Student: What surface of the target does this antibody Fv cover?

Tutor: The target is a sulfurtransferase from Thiotrichales. The Fv covers a largely hydrophobic helix, the acidic end of another helix, and the residues around them. Nothing here comes from an assay: every structure and every effect on binding is a model's prediction.

Student: The target sequence is: MDNYNIDSEGFLLDFDSWDIKFCEHIADQEGILLSDKHFIIINFLREYYKKNHKSPAIRELVKSLKDKYGNEIGNSLFLQILFPVSPAVQAAKLAGLPKPKKCI

The starting Fv is: VH: EVQLVESGAEVKKPGSSVKVSCKASGDSFSYSFISWVRQAPGQGLEWMGGIFINFDYINYAQKFQGRVTITADESTSTAYMELSSLRSEDTAVYYCARELVERSDSGRIIFAMSVWGQGTTVTVSS VL: QSALTQPASVSGSLGQSVTISCTGSSSDIGRRGYLSWYQQHPGKAPNLMIYDTKRASGVSNRFSGSKSGNTASLTISGLQAEDEADYYCSSPYRNINAVFGGGTKLTVL

How do they meet?

Tutor: Numbering is sequential along each chain; H: and L: mark heavy and light residues, and target residues have no prefix. H:Phe52, H:Phe55, H:Tyr57 and H:Ile109 gather around the helix spanning Leu77 to Leu82. L:Arg94 forms a salt bridge with Asp28, L:Asn95 hydrogen-bonds to Leu33's backbone, and L:Arg32 rests against Pro84.

Student: If we make H:F55L/L:N95L, do we lose affinity?

Tutor: Yes, predicted affinity falls sharply. In CDR-H2, H:Phe55 contacts Glu72, Asn75, Leu77, Phe78 and Ile81. Leucine offers less surface there and cannot reproduce L:Asn95's hydrogen bond in CDR-L3. The mutant has no reliable pose, so either explanation is an inference.

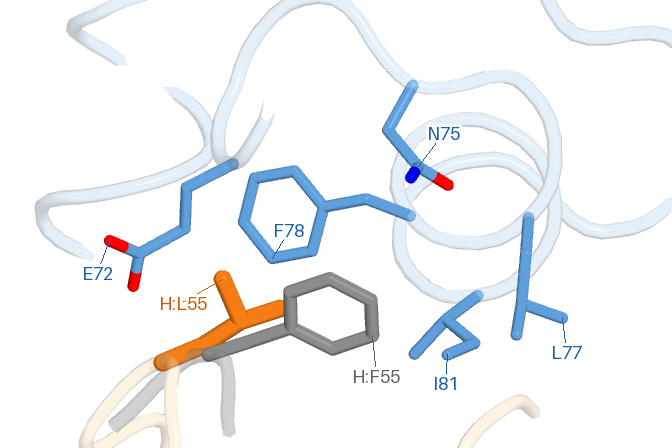
H:F55L overlaid on the earlier pose, with the old side chain gray, the new orange, and target residues including Leu77, Phe78 and Ile81 blue. Throughout, dashed lines are the polar contacts of just the one model drawn; only those that persist from model to model count as bonds in the text.

Student: Does H:G107D/L:N97R reduce the hold on the target?

Tutor: No, the modelled hold is about the same. Aspartate gives up glycine's faint contact with Gln80. L:Arg97 settles against Leu33, which asparagine only grazes, but L:Arg94 leaves Leu33, perhaps an even trade.

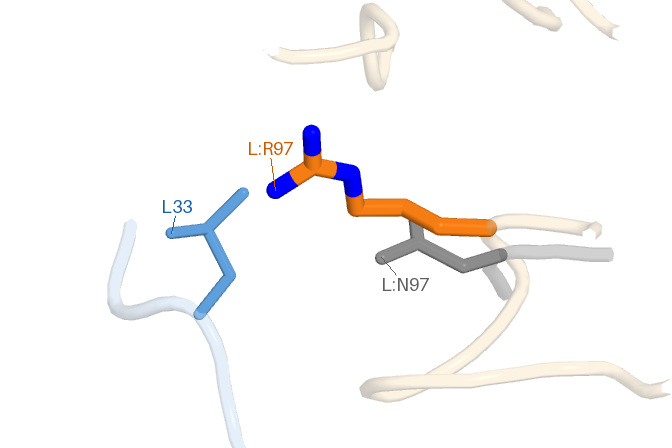
L:N97R beside Leu33.

Student: Would H:Y57S/H:I109V make the binder better?

Tutor: Probably not; it looks far worse, and its placement is uncertain. Serine presumably cannot cover Lys37, His38, Phe78, Ile81 and Leu82 as H:Tyr57 does, while valine shortens the CDR-H3 side chain meeting Leu77 and Gln80.

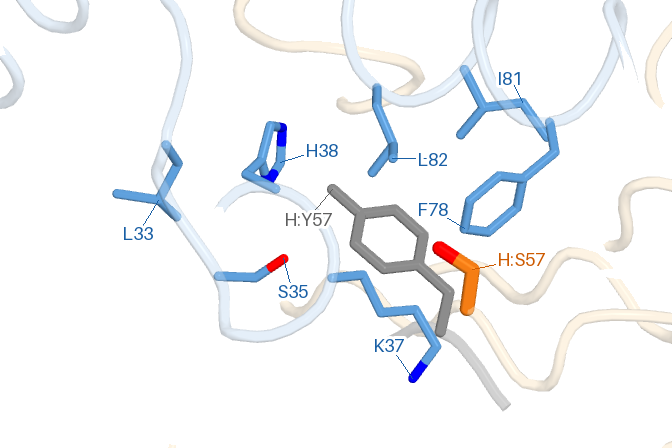
H:Y57S with Lys37, His38, Phe78, Ile81 and Leu82.

Student: Assume H:F55R/H:F111Y is introduced. Is binding predicted to drop?

Tutor: Yes, it's predicted to drop steeply, with no dependable pose. Arginine would bring charge to H:Phe55's mostly hydrophobic patch. H:Phe111 only brushes Ile81, though its added hydroxyl could also matter.

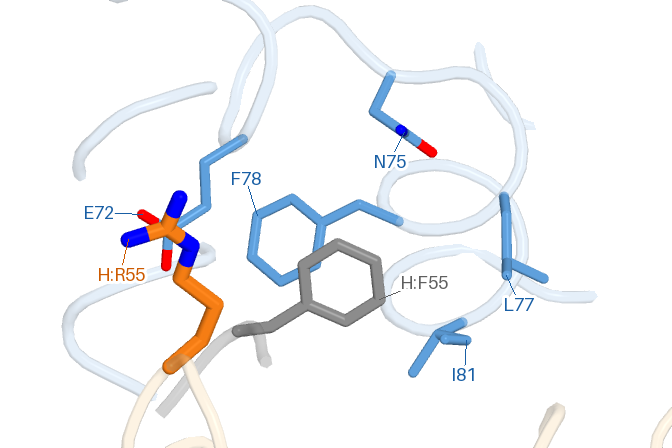
H:F55R overlaid on the earlier pose near Glu72, Leu77 and Phe78.

Student: Would H:F52Y/L:N95S outcompete the working design?

Tutor: No, plausibly it would lose badly. Its pose is unresolved, but tyrosine adds a polar group where H:Phe52 meets Ile81, and serine may be too short to reach Leu33's backbone.

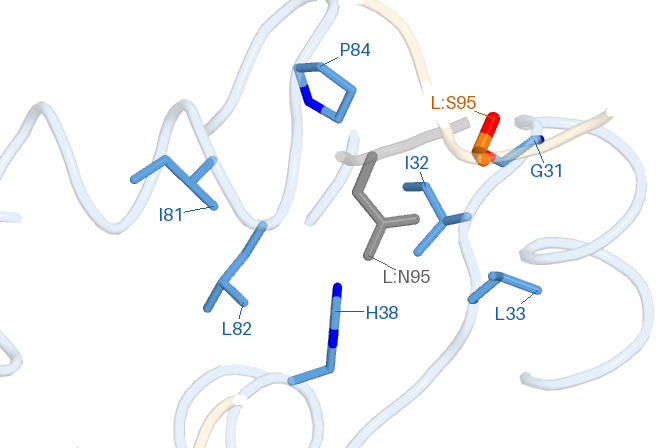
L:N95S overlaid on the earlier pose near Ile32 and Leu33.

Student: If we make H:N59I/L:N95V, do we lose affinity?

Tutor: Yes, computed affinity falls, and no clear pose emerges. H:Asn59 hardly reaches Leu33, whereas L:Asn95 lies against Ile32 and bonds to Leu33's backbone. Valine's side chain cannot make that bond, a possible cause.

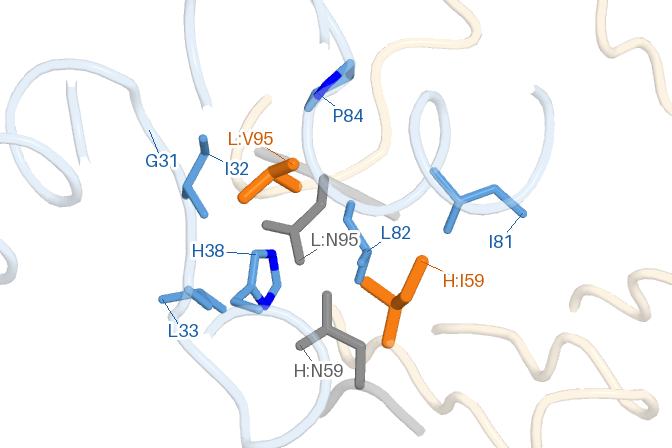
L:N95V and H:N59I with Ile32 and Leu33.

Student: Does L:R32Y/L:K54N loosen the hold?

Tutor: Yes, the predicted hold is greatly reduced. L:Arg32 in CDR-L1 touches Pro84, while L:Lys54 in CDR-L2 has no lasting contact. Without a trustworthy mutant pose, the contacts don't explain the loss.

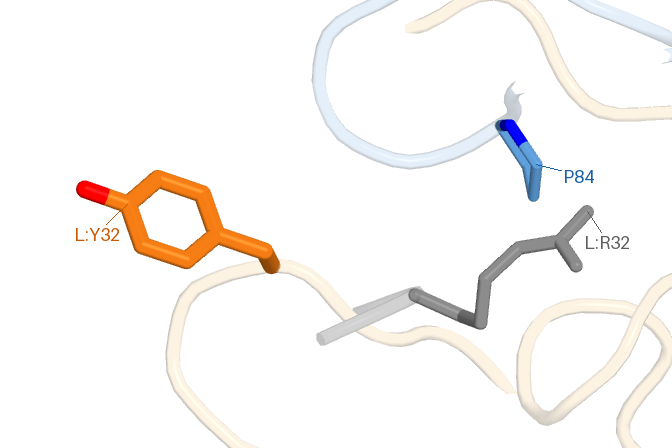
L:R32Y overlaid on the earlier pose beside Pro84.

Student: Would H:N54P/H:Y57A improve the binder?

Tutor: Probably not; it looks much worse and cannot be placed reliably. Alanine removes H:Tyr57's broadly contacting ring. H:Asn54 merely skims Glu72, but proline could distort CDR-H2.

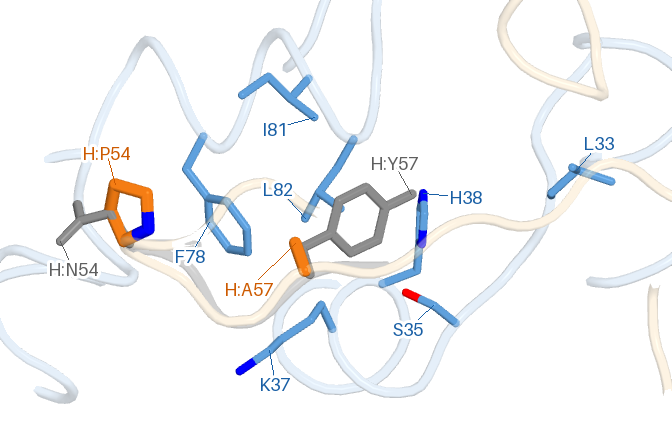
H:Y57A and H:N54P overlaid on the earlier pose near Lys37, Phe78 and Leu82.

Student: Assume H:I109L/L:N97L is introduced. Is binding predicted to drop?

Tutor: No, it's predicted to rise greatly, and this becomes the working design. H:Leu109 still meets Leu77 and Gln80, and H:Gly107's backbone gains a hydrogen bond to Gln80. Leucine branches farther from the backbone than isoleucine, which may let the loop settle better. L:Leu97 loses asparagine's marginal touch on Leu33, but neither mutation is tested alone.

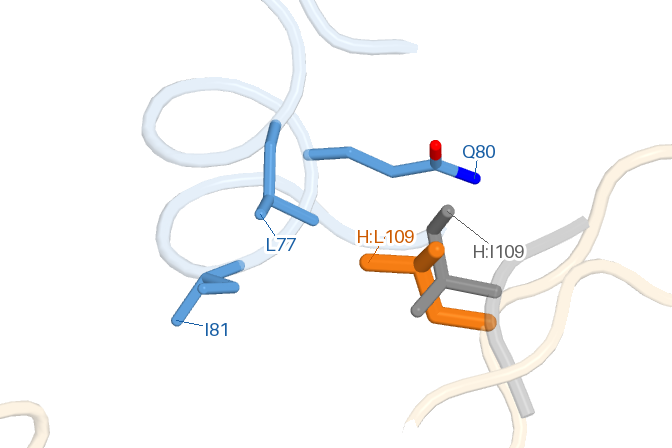
H:I109L with Leu77, Gln80 and Ile81.

Student: Would H:F55T/L:R94T outcompete the working design?

Tutor: No, plausibly it would lose heavily. H:Thr55 keeps Glu72, Phe78 and a backbone hydrogen bond to Lys37, but loses Asn75, Leu77 and Ile81. L:Thr94 forfeits the Asp28 salt bridge, and H:Gly107's bond disappears. New contacts by neighbouring rings apparently cannot compensate.

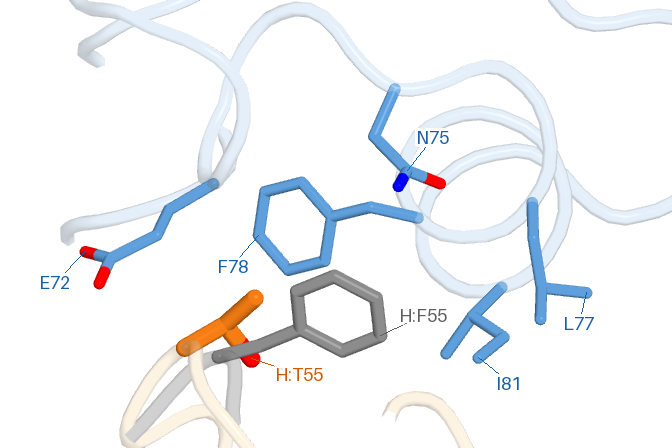
H:F55T with Glu72, Leu77, Phe78 and Ile81.

Student: If we make H:F55N/H:L109M, do we lose affinity?

Tutor: Yes, expected affinity falls a long way, leaving no convincing pose. Small, polar asparagine probably suits Leu77, Phe78 and Ile81 poorly, and flexible methionine may fit Leu77 and Gln80 less snugly than leucine.

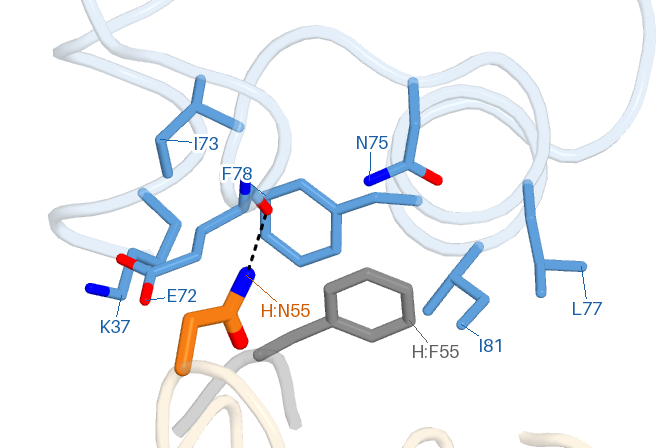
H:F55N with Lys37, Leu77, Phe78 and Ile81.

Student: Does H:Y31D/L:R32Y reduce the hold?

Tutor: No, the modelled hold becomes firmer, and both mutations carry forward. L:Tyr32 lies against Pro84, whereas arginine in the working design only grazes Gly31 and Val85. Aromatic rings often pair well with proline. Heavy position 31 has no steady contact either way. L:R32Y fares badly alongside L:K54N, so the partner mutation or the background seems to matter.

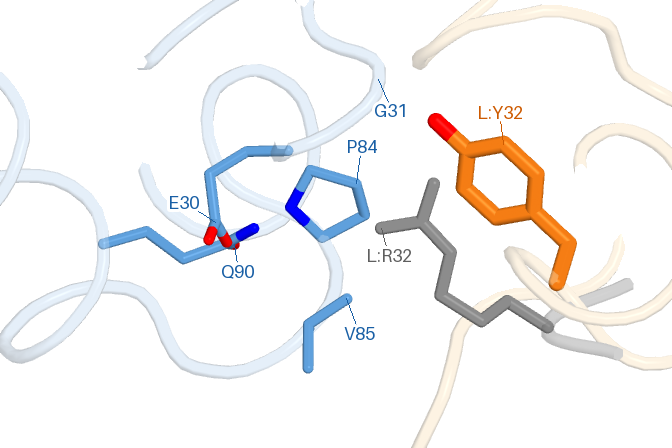
L:R32Y with Gly31, Pro84 and Val85.

Student: Would H:R108Y/L:P92L make the binder better?

Tutor: Probably, yes, and both join the working design. H:Tyr108 keeps arginine's contact with Val85, and an uncharged ring may suit that nonpolar residue better. Neither residue at light position 92 steadily touches the target, though replacing proline could relax CDR-L3. Elsewhere, H:Phe55 gains packing against Glu72, and L:Arg94 against Asp28.

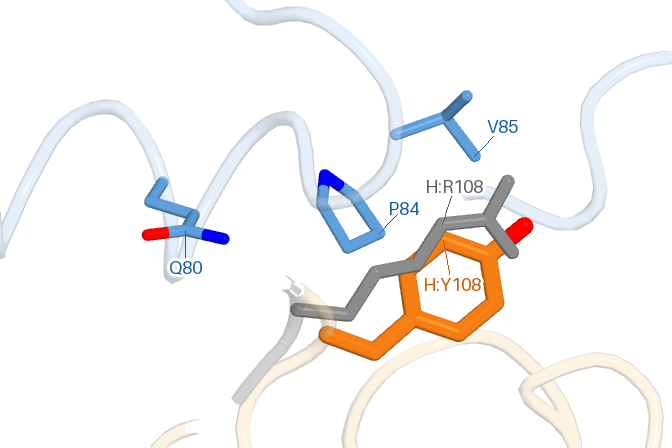
H:R108Y with Gln80, Pro84 and Val85.

Student: Assume H:F52L/H:R103S is introduced. Is binding predicted to drop?

Tutor: Yes, it's predicted to drop. H:Leu52 still touches Ile81, but H:Phe55 no longer does, and serine loses H:Arg103's hydrogen bond to Gln80. Either loss could contribute.

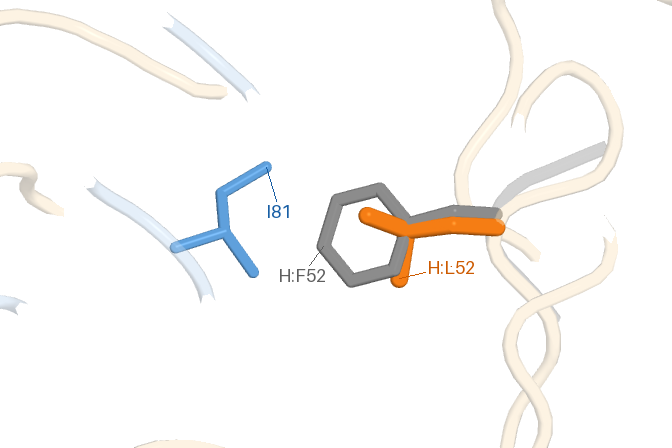
H:F52L beside Ile81.

Student: Would H:Y57N/H:L109F outcompete the working design?

Tutor: No, plausibly it would trail far behind. The pose is uncertain, but asparagine lacks the ring covering Lys37, Phe78, Ile81 and Leu82, and phenylalanine may crowd leucine's place against Leu77, Gln80 and Ile81.

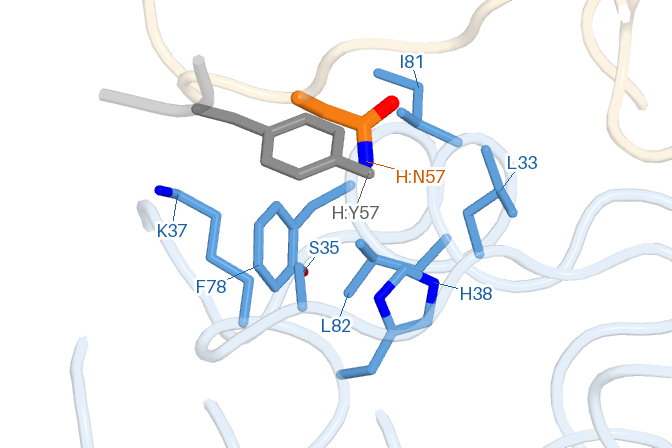
H:Y57N with Lys37, Phe78, Ile81 and Leu82.

Student: If we make H:L109V/L:R94N, do we lose affinity?

Tutor: Yes, predicted affinity falls steeply. The shorter valine keeps Gln80 but loses Leu77 and Ile81, and H:Phe55 also leaves Ile81. Neutral L:Asn94 retains Gly31 without the Asp28 salt bridge, so both chains probably suffer.

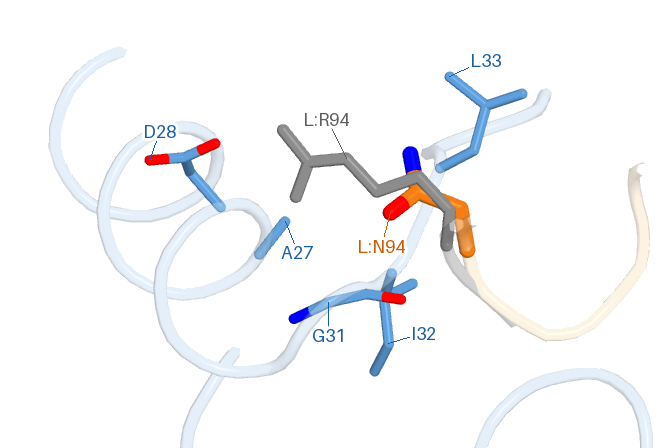
L:R94N with Asp28 and Gly31.

Student: Does L:G30R/L:Y34F weaken the hold?

Tutor: No, the computed hold is essentially unaffected, and the working design stays. Neither CDR-L1 position makes steady contact before or after, and L:Arg31's lost packing against Gly31 appears tolerable.

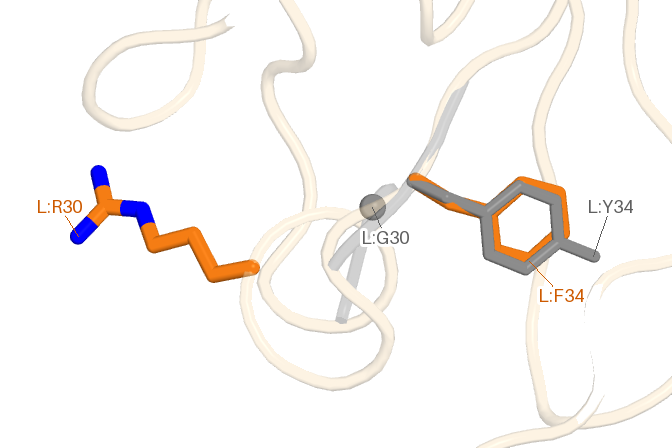
L:G30R and L:Y34F, with the old binder overlaid on the new pose and no target residue close enough to draw.

Student: Would H:L109W/L:R31N improve the binder?

Tutor: Probably not; it looks far worse. Tryptophan adds hydrogen bonds to Ser76 and Gln80 but loses Ile81. Despite some new packing nearby, H:Phe55 loses Asn75, H:Tyr57 loses Phe78 and H:Arg103 loses its Gln80 bond, suggesting that the bulk displaces neighbours. L:Asn31 also gives up arginine's contacts with Gln29, Glu30 and Gly31.

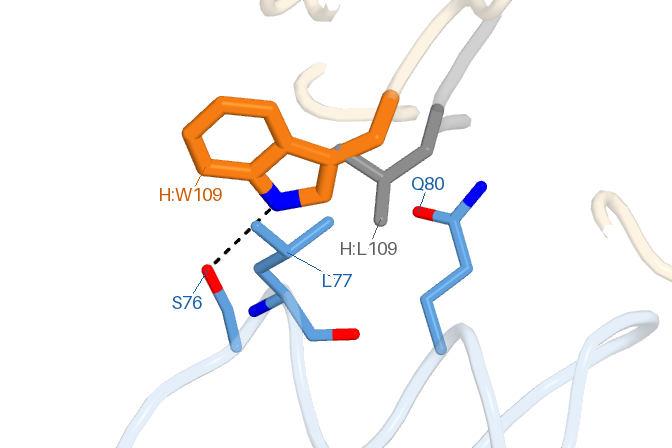
H:L109W near Ser76, Leu77 and Gln80, with the old binder overlaid on the new pose.

Student: Which design is best overall?

Tutor: The one carrying H:Y31D/H:R108Y/H:I109L/L:R32Y/L:P92L/L:N97L, predicted to bind far better than the start through a confidently modelled interface. Its sequence is: VH: EVQLVESGAEVKKPGSSVKVSCKASGDSFSDSFISWVRQAPGQGLEWMGGIFINFDYINYAQKFQGRVTITADESTSTAYMELSSLRSEDTAVYYCARELVERSDSGYLIFAMSVWGQGTTVTVSS VL: QSALTQPASVSGSLGQSVTISCTGSSSDIGRYGYLSWYQQHPGKAPNLMIYDTKRASGVSNRFSGSKSGNTASLTISGLQAEDEADYYCSSLYRNILAVFGGGTKLTVL

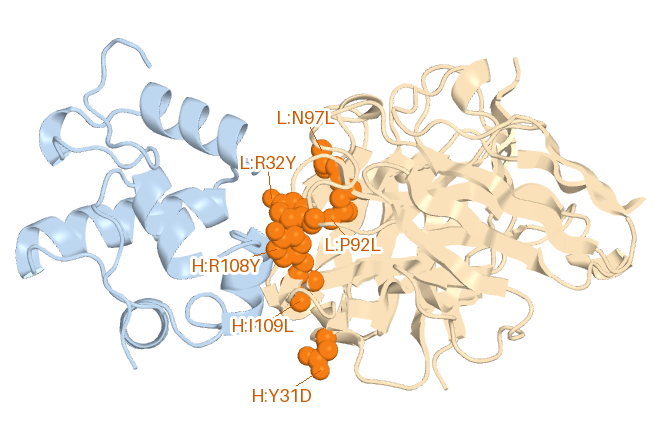
The final complex, with the target pale blue, the binder pale orange, and side chains that differ from the start as orange spheres.

Student: What does this target want from a binder?

Tutor: The predictions favor aromatic rings at H:Phe52, H:Phe55 and H:Tyr57 over the hydrophobic helix, with leucine at heavy position 109 and hydrogen bonds to Gln80 from H:Arg103 and H:Gly107's backbone. In this background, L:Tyr32 and H:Tyr108 suit the Pro84 and Val85 patch. Near the acidic helix end, the favored design has positive L:Arg94 opposite Asp28, with L:Asn95 and L:Arg31 bonding to the target's backbone.

Because the mutations come in pairs, individual preferences remain inferences. Still, the predictions argue against removing the rings at heavy positions 55 and 57, putting smaller, bulkier or more flexible residues at heavy position 109, and giving up the salt bridge or hydrogen bonds at light positions 94 and 95.